Side-chain changes in a minibinder against a copper amine oxidase-like N-terminal domain

The target, a copper amine oxidase-like N-terminal domain-containing protein from Anaerotignum: MQVLKEDFIVLEQFYPNAQIDSQQICLSLNNNTLTVNGIEKSVRVSPYISENGYVMLPLRELATALPNLEVAWDKERNTACLYTADRWHDLLAEIPLESQTASFHGQPLALREPATEKDGRTFLSLRDAANICGIRNSEITWDAETQTVRIDKDFITYT

The starting design, a 91-residue minibinder: DEEEEEERRRLERLREKFLRIRREFREDILRVKSEEGLKKAFRKYIRRFIEKFREFRNSEGSRYFLKRIFYELDYLYNSFSNQYERKKKGQ

Co-folded model of the target and the binder:
Amino acid sequence: MQVLKEDFIVLEQFYPNAQIDSQQICLSLNNNTLTVNGIEKSVRVSPYISENGYVMLPLRELATALPNLEVAWDKERNTACLYTADRWHDLLAEIPLESQTASFHGQPLALREPATEKDGRTFLSLRDAANICGIRNSEITWDAETQTVRIDKDFITYT
Amino acid sequence: DEEEEEERRRLERLREKFLRIRREFREDILRVKSEEGLKKAFRKYIRRFIEKFREFRNSEGSRYFLKRIFYELDYLYNSFSNQYERKKKGQ
Repeated sequence: MQVLKEDFIVLEQFYPNAQIDSQQICLSLNNNTLTVNGIEKSVRVSPYISENGYVMLPLRELATALPNLEVAWDKERNTACLYTADRWHDLLAEIPLESQTASFHGQPLALREPATEKDGRTFLSLRDAANICGIRNSEITWDAETQTVRIDKDFITYT
Repeated sequence: DEEEEEERRRLERLREKFLRIRREFREDILRVKSEEGLKKAFRKYIRRFIEKFREFRNSEGSRYFLKRIFYELDYLYNSFSNQYERKKKGQ
């Protein structure tokens, strides 16, 4: 059980407009469609399986499906940079292409696969992409029958 | 106008307080050795946030800032929890 859900009752007592906002994100192998809460969106890329057997996810498409994140490209360093999607634009992670090490909150993070460019997008293994995007391992489901990654992510938000 | 400028200064002071609390939280979680230790650290910083920002909880000008704080706390906890789980298995 996630800590934030356990503490939500306490937060609600002090912040009555605090709410749990649930996001269900689906991506399928060889399918250029991303779904958020049942709403389909065409995307240029799809997940794929690496030579080492990892499901690889496109970082920008995943981060853009979340309300709190954005990705920018640093052309000079060939690096994808993850920021908070707000006016403070805080740097959260730096992911150089072809590197097996990312910078994550100022600390090195070993990647299961090198960050890989495909079709103009940065791809990471499922677990690394999820971690960099703040998605718990327990929020991820792989459905082998449909070859679909499903992410059921809860946020505490304030309205 | 002066009301808008006062609200902007108030929000910047809130941001500065948040950044100090976040820095302390990040330093503490680098020393954590267990999932329970991470939960304790997270709850400590939720309590500190609540105590520091209680007077602003119903403020219209603070609504977007509070939303951001909740997103940030969720992001940090989840990301470090995942890394701790991986490190434990890799040892």

The binder meets the target with three helices. Helix 1 lies by the target's Trp88, Asp90 and His105, and helix 2 follows the target's N-terminal stretch from Val3 to Tyr15. Helix 3 runs from the target's Tyr158, past Pro67 and Gly134, to Asn137 and Arg112. Every structure and outcome here is computed, and none comes from a binding measurement. All changes are in the binder, and each variant is built on and compared with the reference, the best design so far.

1. Glu12→Asp shortens a helix 1 side chain that only grazes the target's Trp88. The variant ranks better and becomes the reference. Asp12 lightly touches the target's Arg87, and the binder's Tyr64 now rests against Trp88. The shorter acid may sit more comfortably beside this loop, though such light contact explains little.

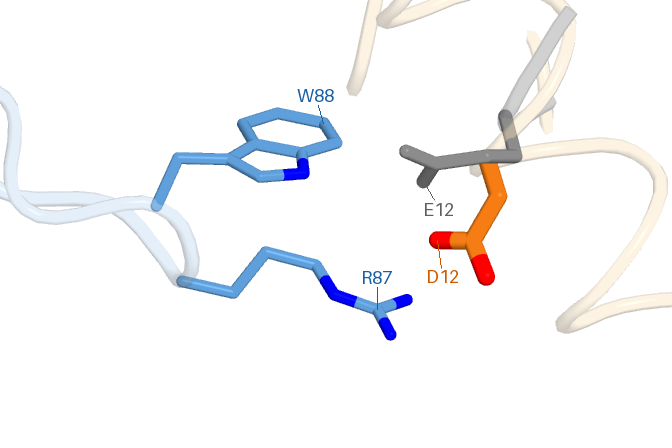
Glu12→Asp beside the target's Arg87 and Trp88, with the old side chain gray, the new one orange and target residues blue. Dashes in these pictures mark polar contacts in a single prediction; the text goes by what most predictions agree on, which may be fewer bonds.

2. Ile46→Asp/Tyr75→His/Glu85→Gln. Ile46 brushes the target's Leu4 and Leu11, while Glu85 pairs with the target's Arg136 and hydrogen-bonds to Asn137. Tyr75 lies among target residues including Leu69, Leu92, Phe104 and Cys133, and bonds to the Ile132 backbone. This variant ranks far worse and is dropped. It yields no reliable pose. A charge beside leucines, a smaller ring and a lost salt bridge are all possible causes.

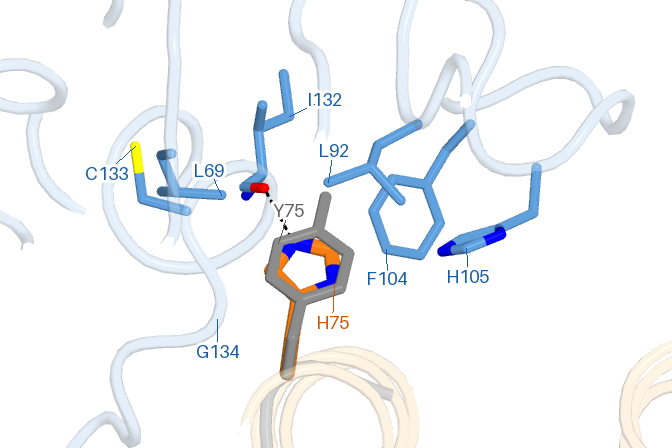
Tyr75→His among the target's Leu69, Leu92, Phe104, His105 and Ile132 to Gly134.

3. Arg68→Phe/Asn78→Gln. Arg68 forms a salt bridge with the target's Asp86, lies against Trp88 and bonds to the backbone of Pro67 and Ala85. Asn78 bonds to the target's Gly134 backbone and touches Arg136. The pair is predicted to destabilize the complex greatly and is discarded. The binder can no longer be placed with confidence. Phenylalanine cannot make arginine's polar bonds, and glutamine may overreach, but their effects cannot be separated.

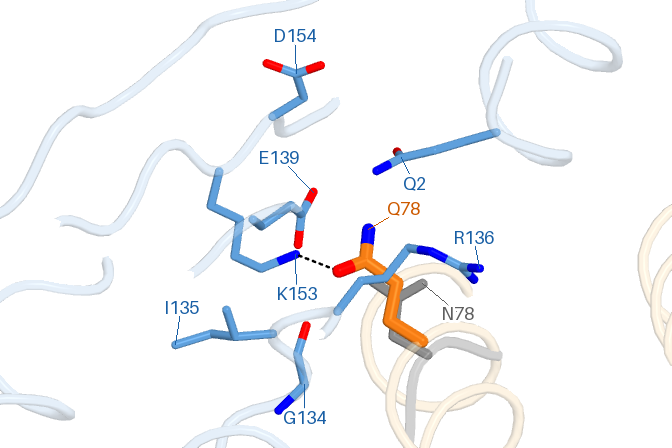
Asn78→Gln near the target's Gly134, Ile135, Arg136 and Lys153.

4. Arg15→His/Tyr84→Leu. Arg15 rests on the target's Trp88 and pairs with Asp90, whereas Tyr84 has no lasting target contact. The modelled interaction gets much stronger, and this variant becomes the reference. His15 keeps the Trp88 contact and hydrogen-bonds to Asp90, and Leu84 stays clear of the target. The binder's Arg22 loses its salt bridge to Asp90 as Arg68 moves against that residue. A compact ring may suit this loop, although Leu84 could contribute indirectly.

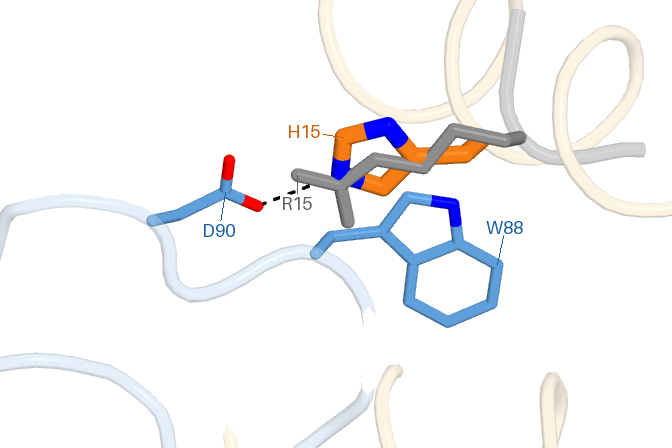
Arg15→His with the target's Trp88 and Asp90.

5. Arg22→Lys/Ile50→Phe. Arg22 only skims the target's Asp90 and His105, and Ile50 sits against the target's Leu11, Phe14 and Tyr15. The ranking is essentially unchanged, so the reference stays. Lys22 makes no stable contact. Phe50 retains the target's Leu11 and Tyr15, adding a backbone hydrogen bond to the latter, but leaves Phe14. This hydrophobic patch seems to accept a ring without rewarding it.

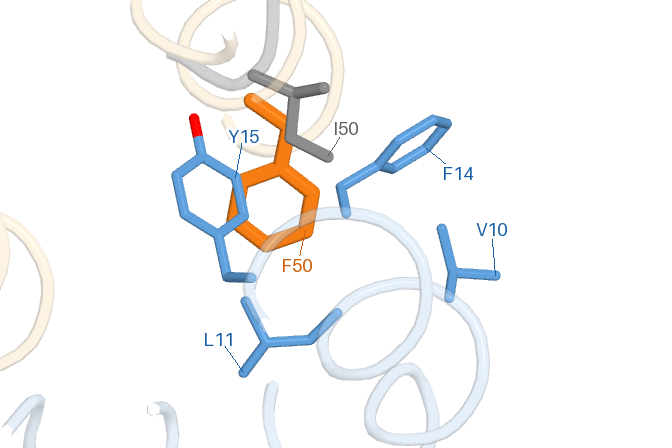
Ile50→Phe with the target's Val10, Leu11, Phe14 and Tyr15.

6. Ile50→Phe/Phe53→Leu/Tyr75→Arg. Ile50 covers the same patch, Phe53 grazes the target's Tyr15, and Tyr75 fills the site between the target's Leu69, Phe104 and Gly134. Predicted binding stays about level, and the variant is not kept. Phe50 contacts the target's Val10, Leu11 and Tyr15, and Leu53 also settles on Tyr15. Arg75 bonds to the target's Pro67 backbone while lying along Leu69, Cys133 and Gly134. The binder's Arg57 and Arg63 lose hydrogen bonds to the target, so gains and losses may cancel.

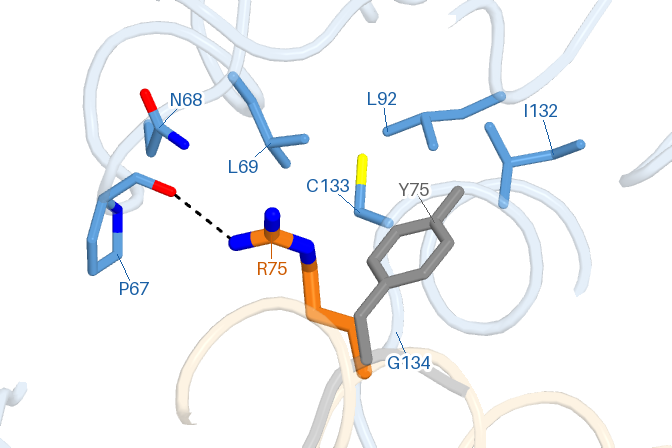
Tyr75→Arg with the target's Pro67, Asn68, Leu69, Cys133 and Gly134.

7. Leu66→Ile alters a helix 3 residue lying against the target's Tyr15 and Tyr158. The variant ranks about the same, leaving the reference in place. Ile66 touches the same tyrosines, which suggests that the position of the branch matters little here.

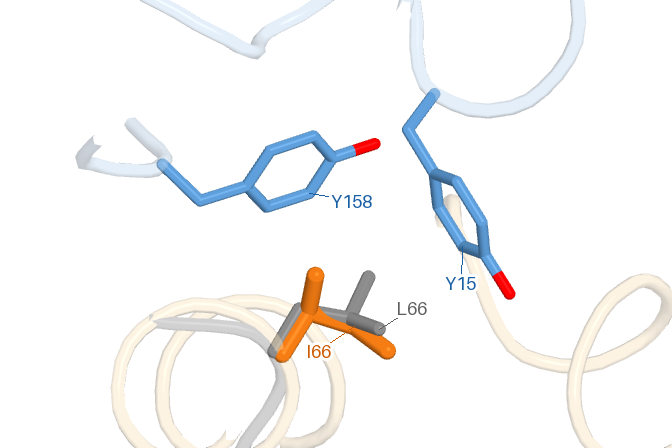
Leu66→Ile with the target's Tyr15 and Tyr158.

8. Arg8→Met/Glu35→Met/Tyr75→Arg. Arg8 presses against the target's Arg87, placing like charges together. Glu35 has no persistent contact, and Tyr75 occupies its largely hydrophobic site by the target's Leu69. The combination is predicted to bind more tightly and becomes the reference. Met8 keeps the contact with the target's Arg87, Met35 just reaches Arg136, and Arg75 hydrogen-bonds to Asn68 while lying on Leu69 and Gly134. Relief of charge repulsion is a plausible reason, especially as Arg75 brought no net gain in variant 6, but no change is isolated.

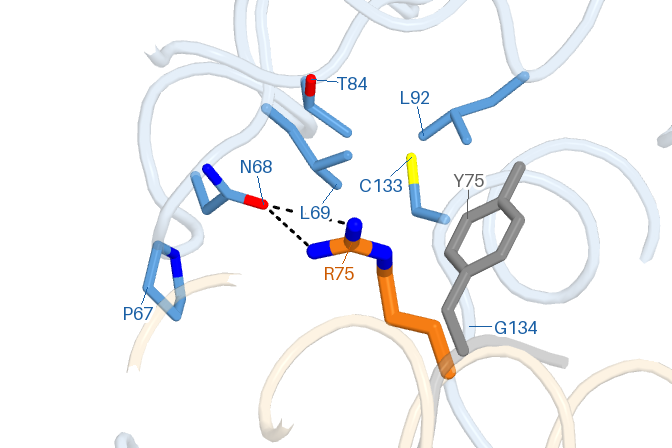
Tyr75→Arg with the target's Pro67, Asn68, Leu69, Thr84 and Gly134.

9. Phe53→Leu replaces a helix 2 residue whose backbone hydrogen-bonds to the target's Tyr15. The change is predicted to diminish binding sharply and is rejected. Leu53 keeps that bond and even adds packing on Tyr15, so its own contacts do not explain the loss. Elsewhere the binder's Lys39 and Phe42 leave the target's Asp7 and Phe8. The ring may help position helix 2 in this reference, although variant 6 accommodated leucine alongside Phe50 and Arg75.

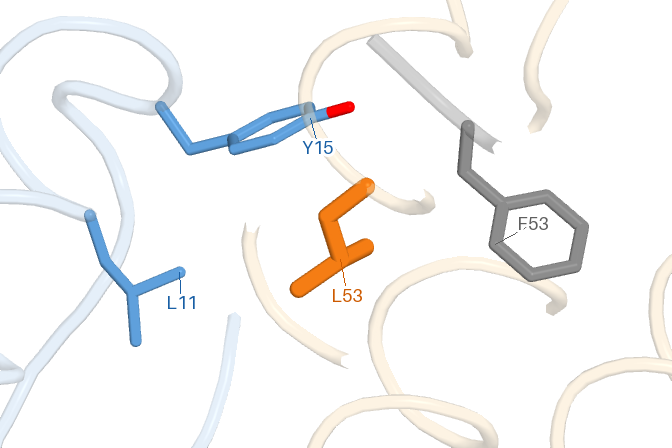
Phe53→Leu near the target's Leu11 and Tyr15, with the old binder laid onto the new pose.

10. Leu30→Val trims a helix 1 residue that rests on the target's Gln107. The modelled interaction hardly changes, and the reference stands. Valine barely reaches Gln107, so that contact probably contributes little.

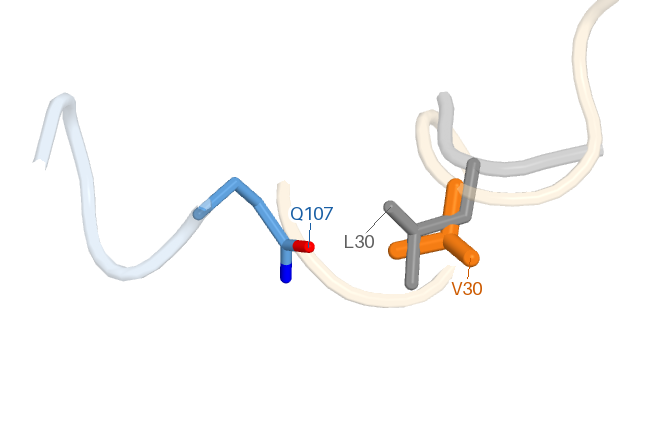
Leu30→Val beside the target's Gln107.

11. Arg26→His/Arg75→Val. Arg26 lies against and hydrogen-bonds to the target's His105, while Arg75 bonds to the target's Asn68 and touches Leu69 and Gly134. The variant ranks far worse and is set aside. His26 still contacts His105, bonding to its backbone. Val75 touches the target's Phe104 and Gly134 but reaches neither Asn68 nor Leu69. Position 75 may need a long side chain, as both tyrosine and arginine provide, though His26 could share the cost.

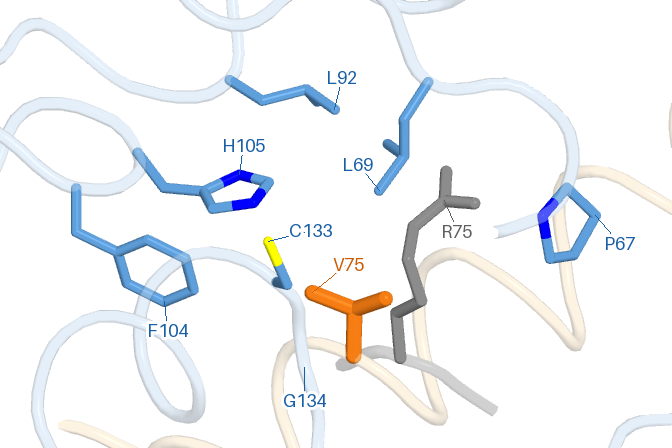
Arg75→Val with the target's Pro67, Leu69, Phe104, His105 and Gly134.

12. Phe42→Gln/Tyr71→Ile. Phe42 meets the target's Phe8. Tyr71 spreads across the target's Pro67, Asn68, Phe155 and Thr157, hydrogen-bonding to the last. The result is predicted to bind more weakly and is not carried forward. Gln42 touches the target's Val3 instead, and Ile71 retains only Pro67. Losing either aromatic surface could account for the decline.

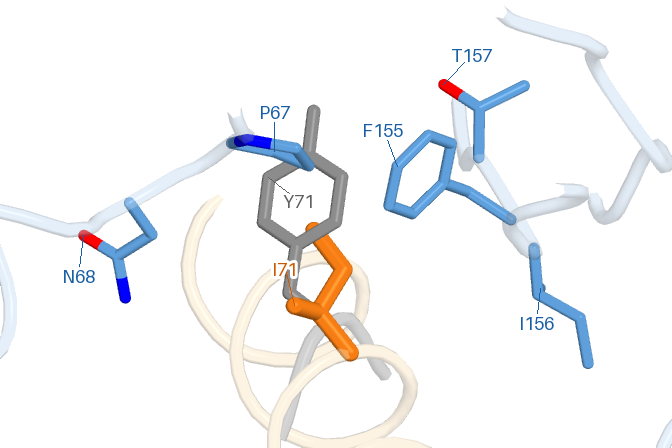
Tyr71→Ile with the target's Pro67, Asn68 and Phe155 to Thr157.

13. Leu73→Glu puts an acid where leucine lightly touches the target's Phe8 and Leu11. The modelled interaction gets weaker, so Leu73 stays. Glu73 finds no steady partner, and the binder's Phe42 and Phe49 lose the target's Phe8 and Tyr15, respectively. A charge at this hydrophobic edge probably unsettles the neighboring packing.

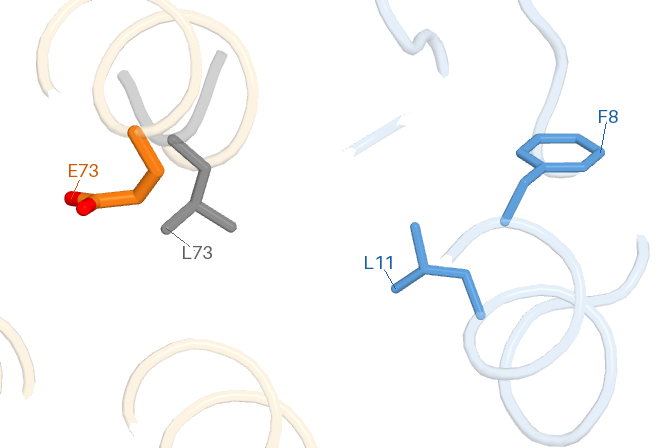
Leu73→Glu near the target's Phe8 and Leu11.

14. Asp12→Ala concerns a residue that, in the current reference, forms a salt bridge with the target's Arg87 and a hydrogen bond with Trp88. This is predicted to destabilize the complex, and Asp12 is retained. Alanine makes no lasting contact. Together with variant 1, this suggests that the loop favors a short acid over either a longer one or a methyl group.

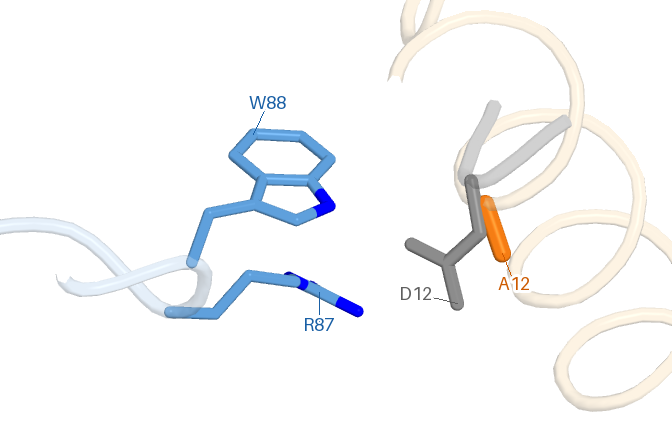
Asp12→Ala beside the target's Arg87 and Trp88.

15. Tyr77→Leu replaces a ring that lies against the target's Asp7 and Phe8 and hydrogen-bonds to Asp7. The variant ranks worse and is dropped. Leu77 touches the target's Val3 instead, and the binder's Lys39 and Phe42 also leave Asp7 and Phe8. Tyrosine's ring and hydroxyl likely help hold this stretch of the target.

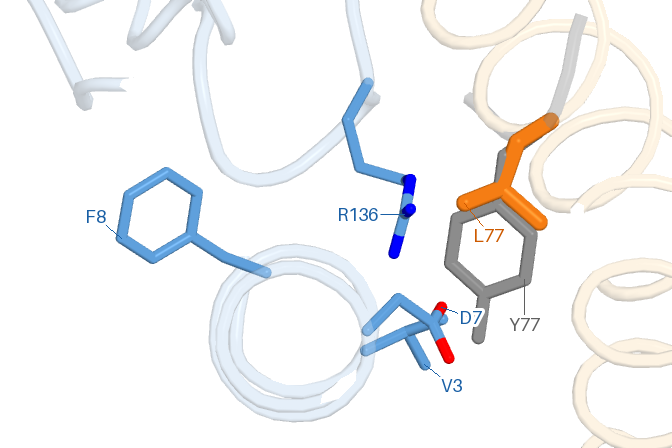
Tyr77→Leu with the target's Val3, Asp7, Phe8 and Arg136.

16. Leu30→Val/Phe65→Tyr/Leu66→Ile. Leu30 touches the target's Gln107, Phe65 its Trp88, and Leu66 its Tyr15 and Tyr158. Predicted binding is much the same, and the reference is kept. Tyr65 and Ile66 preserve their contacts, while Val30 again only brushes Gln107. These conservative changes appear tolerated, and the added hydroxyl finds no target partner.

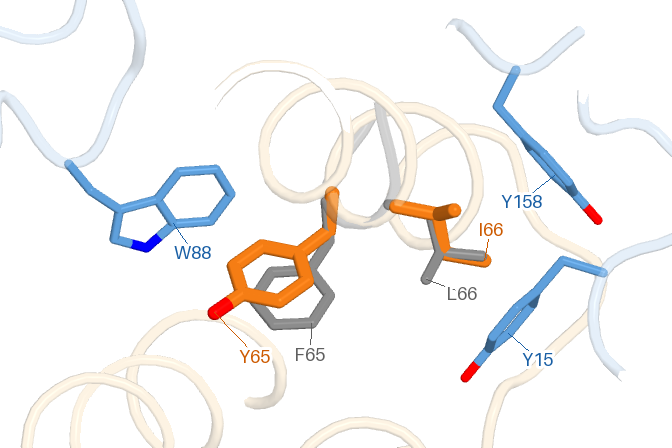
Leu66→Ile and Phe65→Tyr with the target's Tyr15, Trp88 and Tyr158.

The best design is variant 8, which ranks far better than the start and has a confidently predicted interface. It carries Arg8→Met/Glu12→Asp/Arg15→His/Glu35→Met/Tyr75→Arg/Tyr84→Leu.

Its sequence: DEEEEEEMRRLDRLHEKFLRIRREFREDILRVKSMEGLKKAFRKYIRRFIEKFREFRNSEGSRYFLKRIFYELDRLYNSFSNQLERKKKGQ

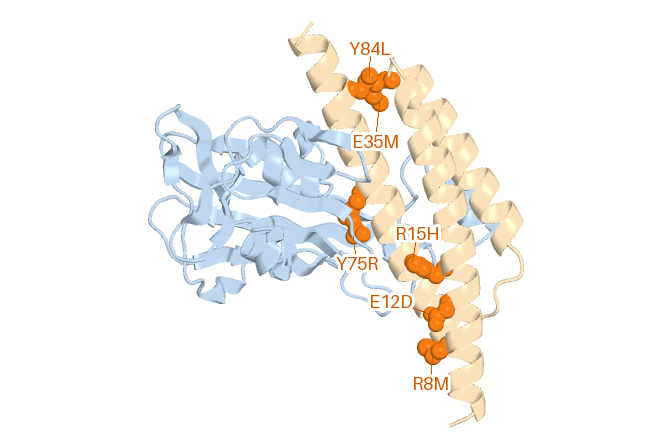
The whole final complex, with the target pale blue, the binder pale orange and side chains that differ from the start as orange spheres.

Against the target's Arg87–Trp88–Asp90 loop, the predictions favor a short acid at binder position 12. With less certainty, since these came in combinations, they also favor an uncharged residue at 8, histidine at 15 and keeping Arg68 beside the target's Asp86.

Along the target's Asp7 to Tyr15, they favor Tyr77, a hydrophobic residue at binder position 73, and Phe53 in the final setting. Grouped changes also support keeping Phe42 and Ile46 there. Further along the site, they tentatively favor Tyr71 over the target's Pro67 and Phe155, a long side chain at 75 reaching the target's Leu69, and Asn78 against the target's Gly134 backbone. Binder positions 30, 50, 65 and 66 tolerate the hydrophobic or aromatic alternatives tried. The predictions argue against acids beside the target's Phe8 and Leu11, against shrinking the side chains at 53, 71, 75 and 77, and possibly against a positive charge facing the target's Arg87.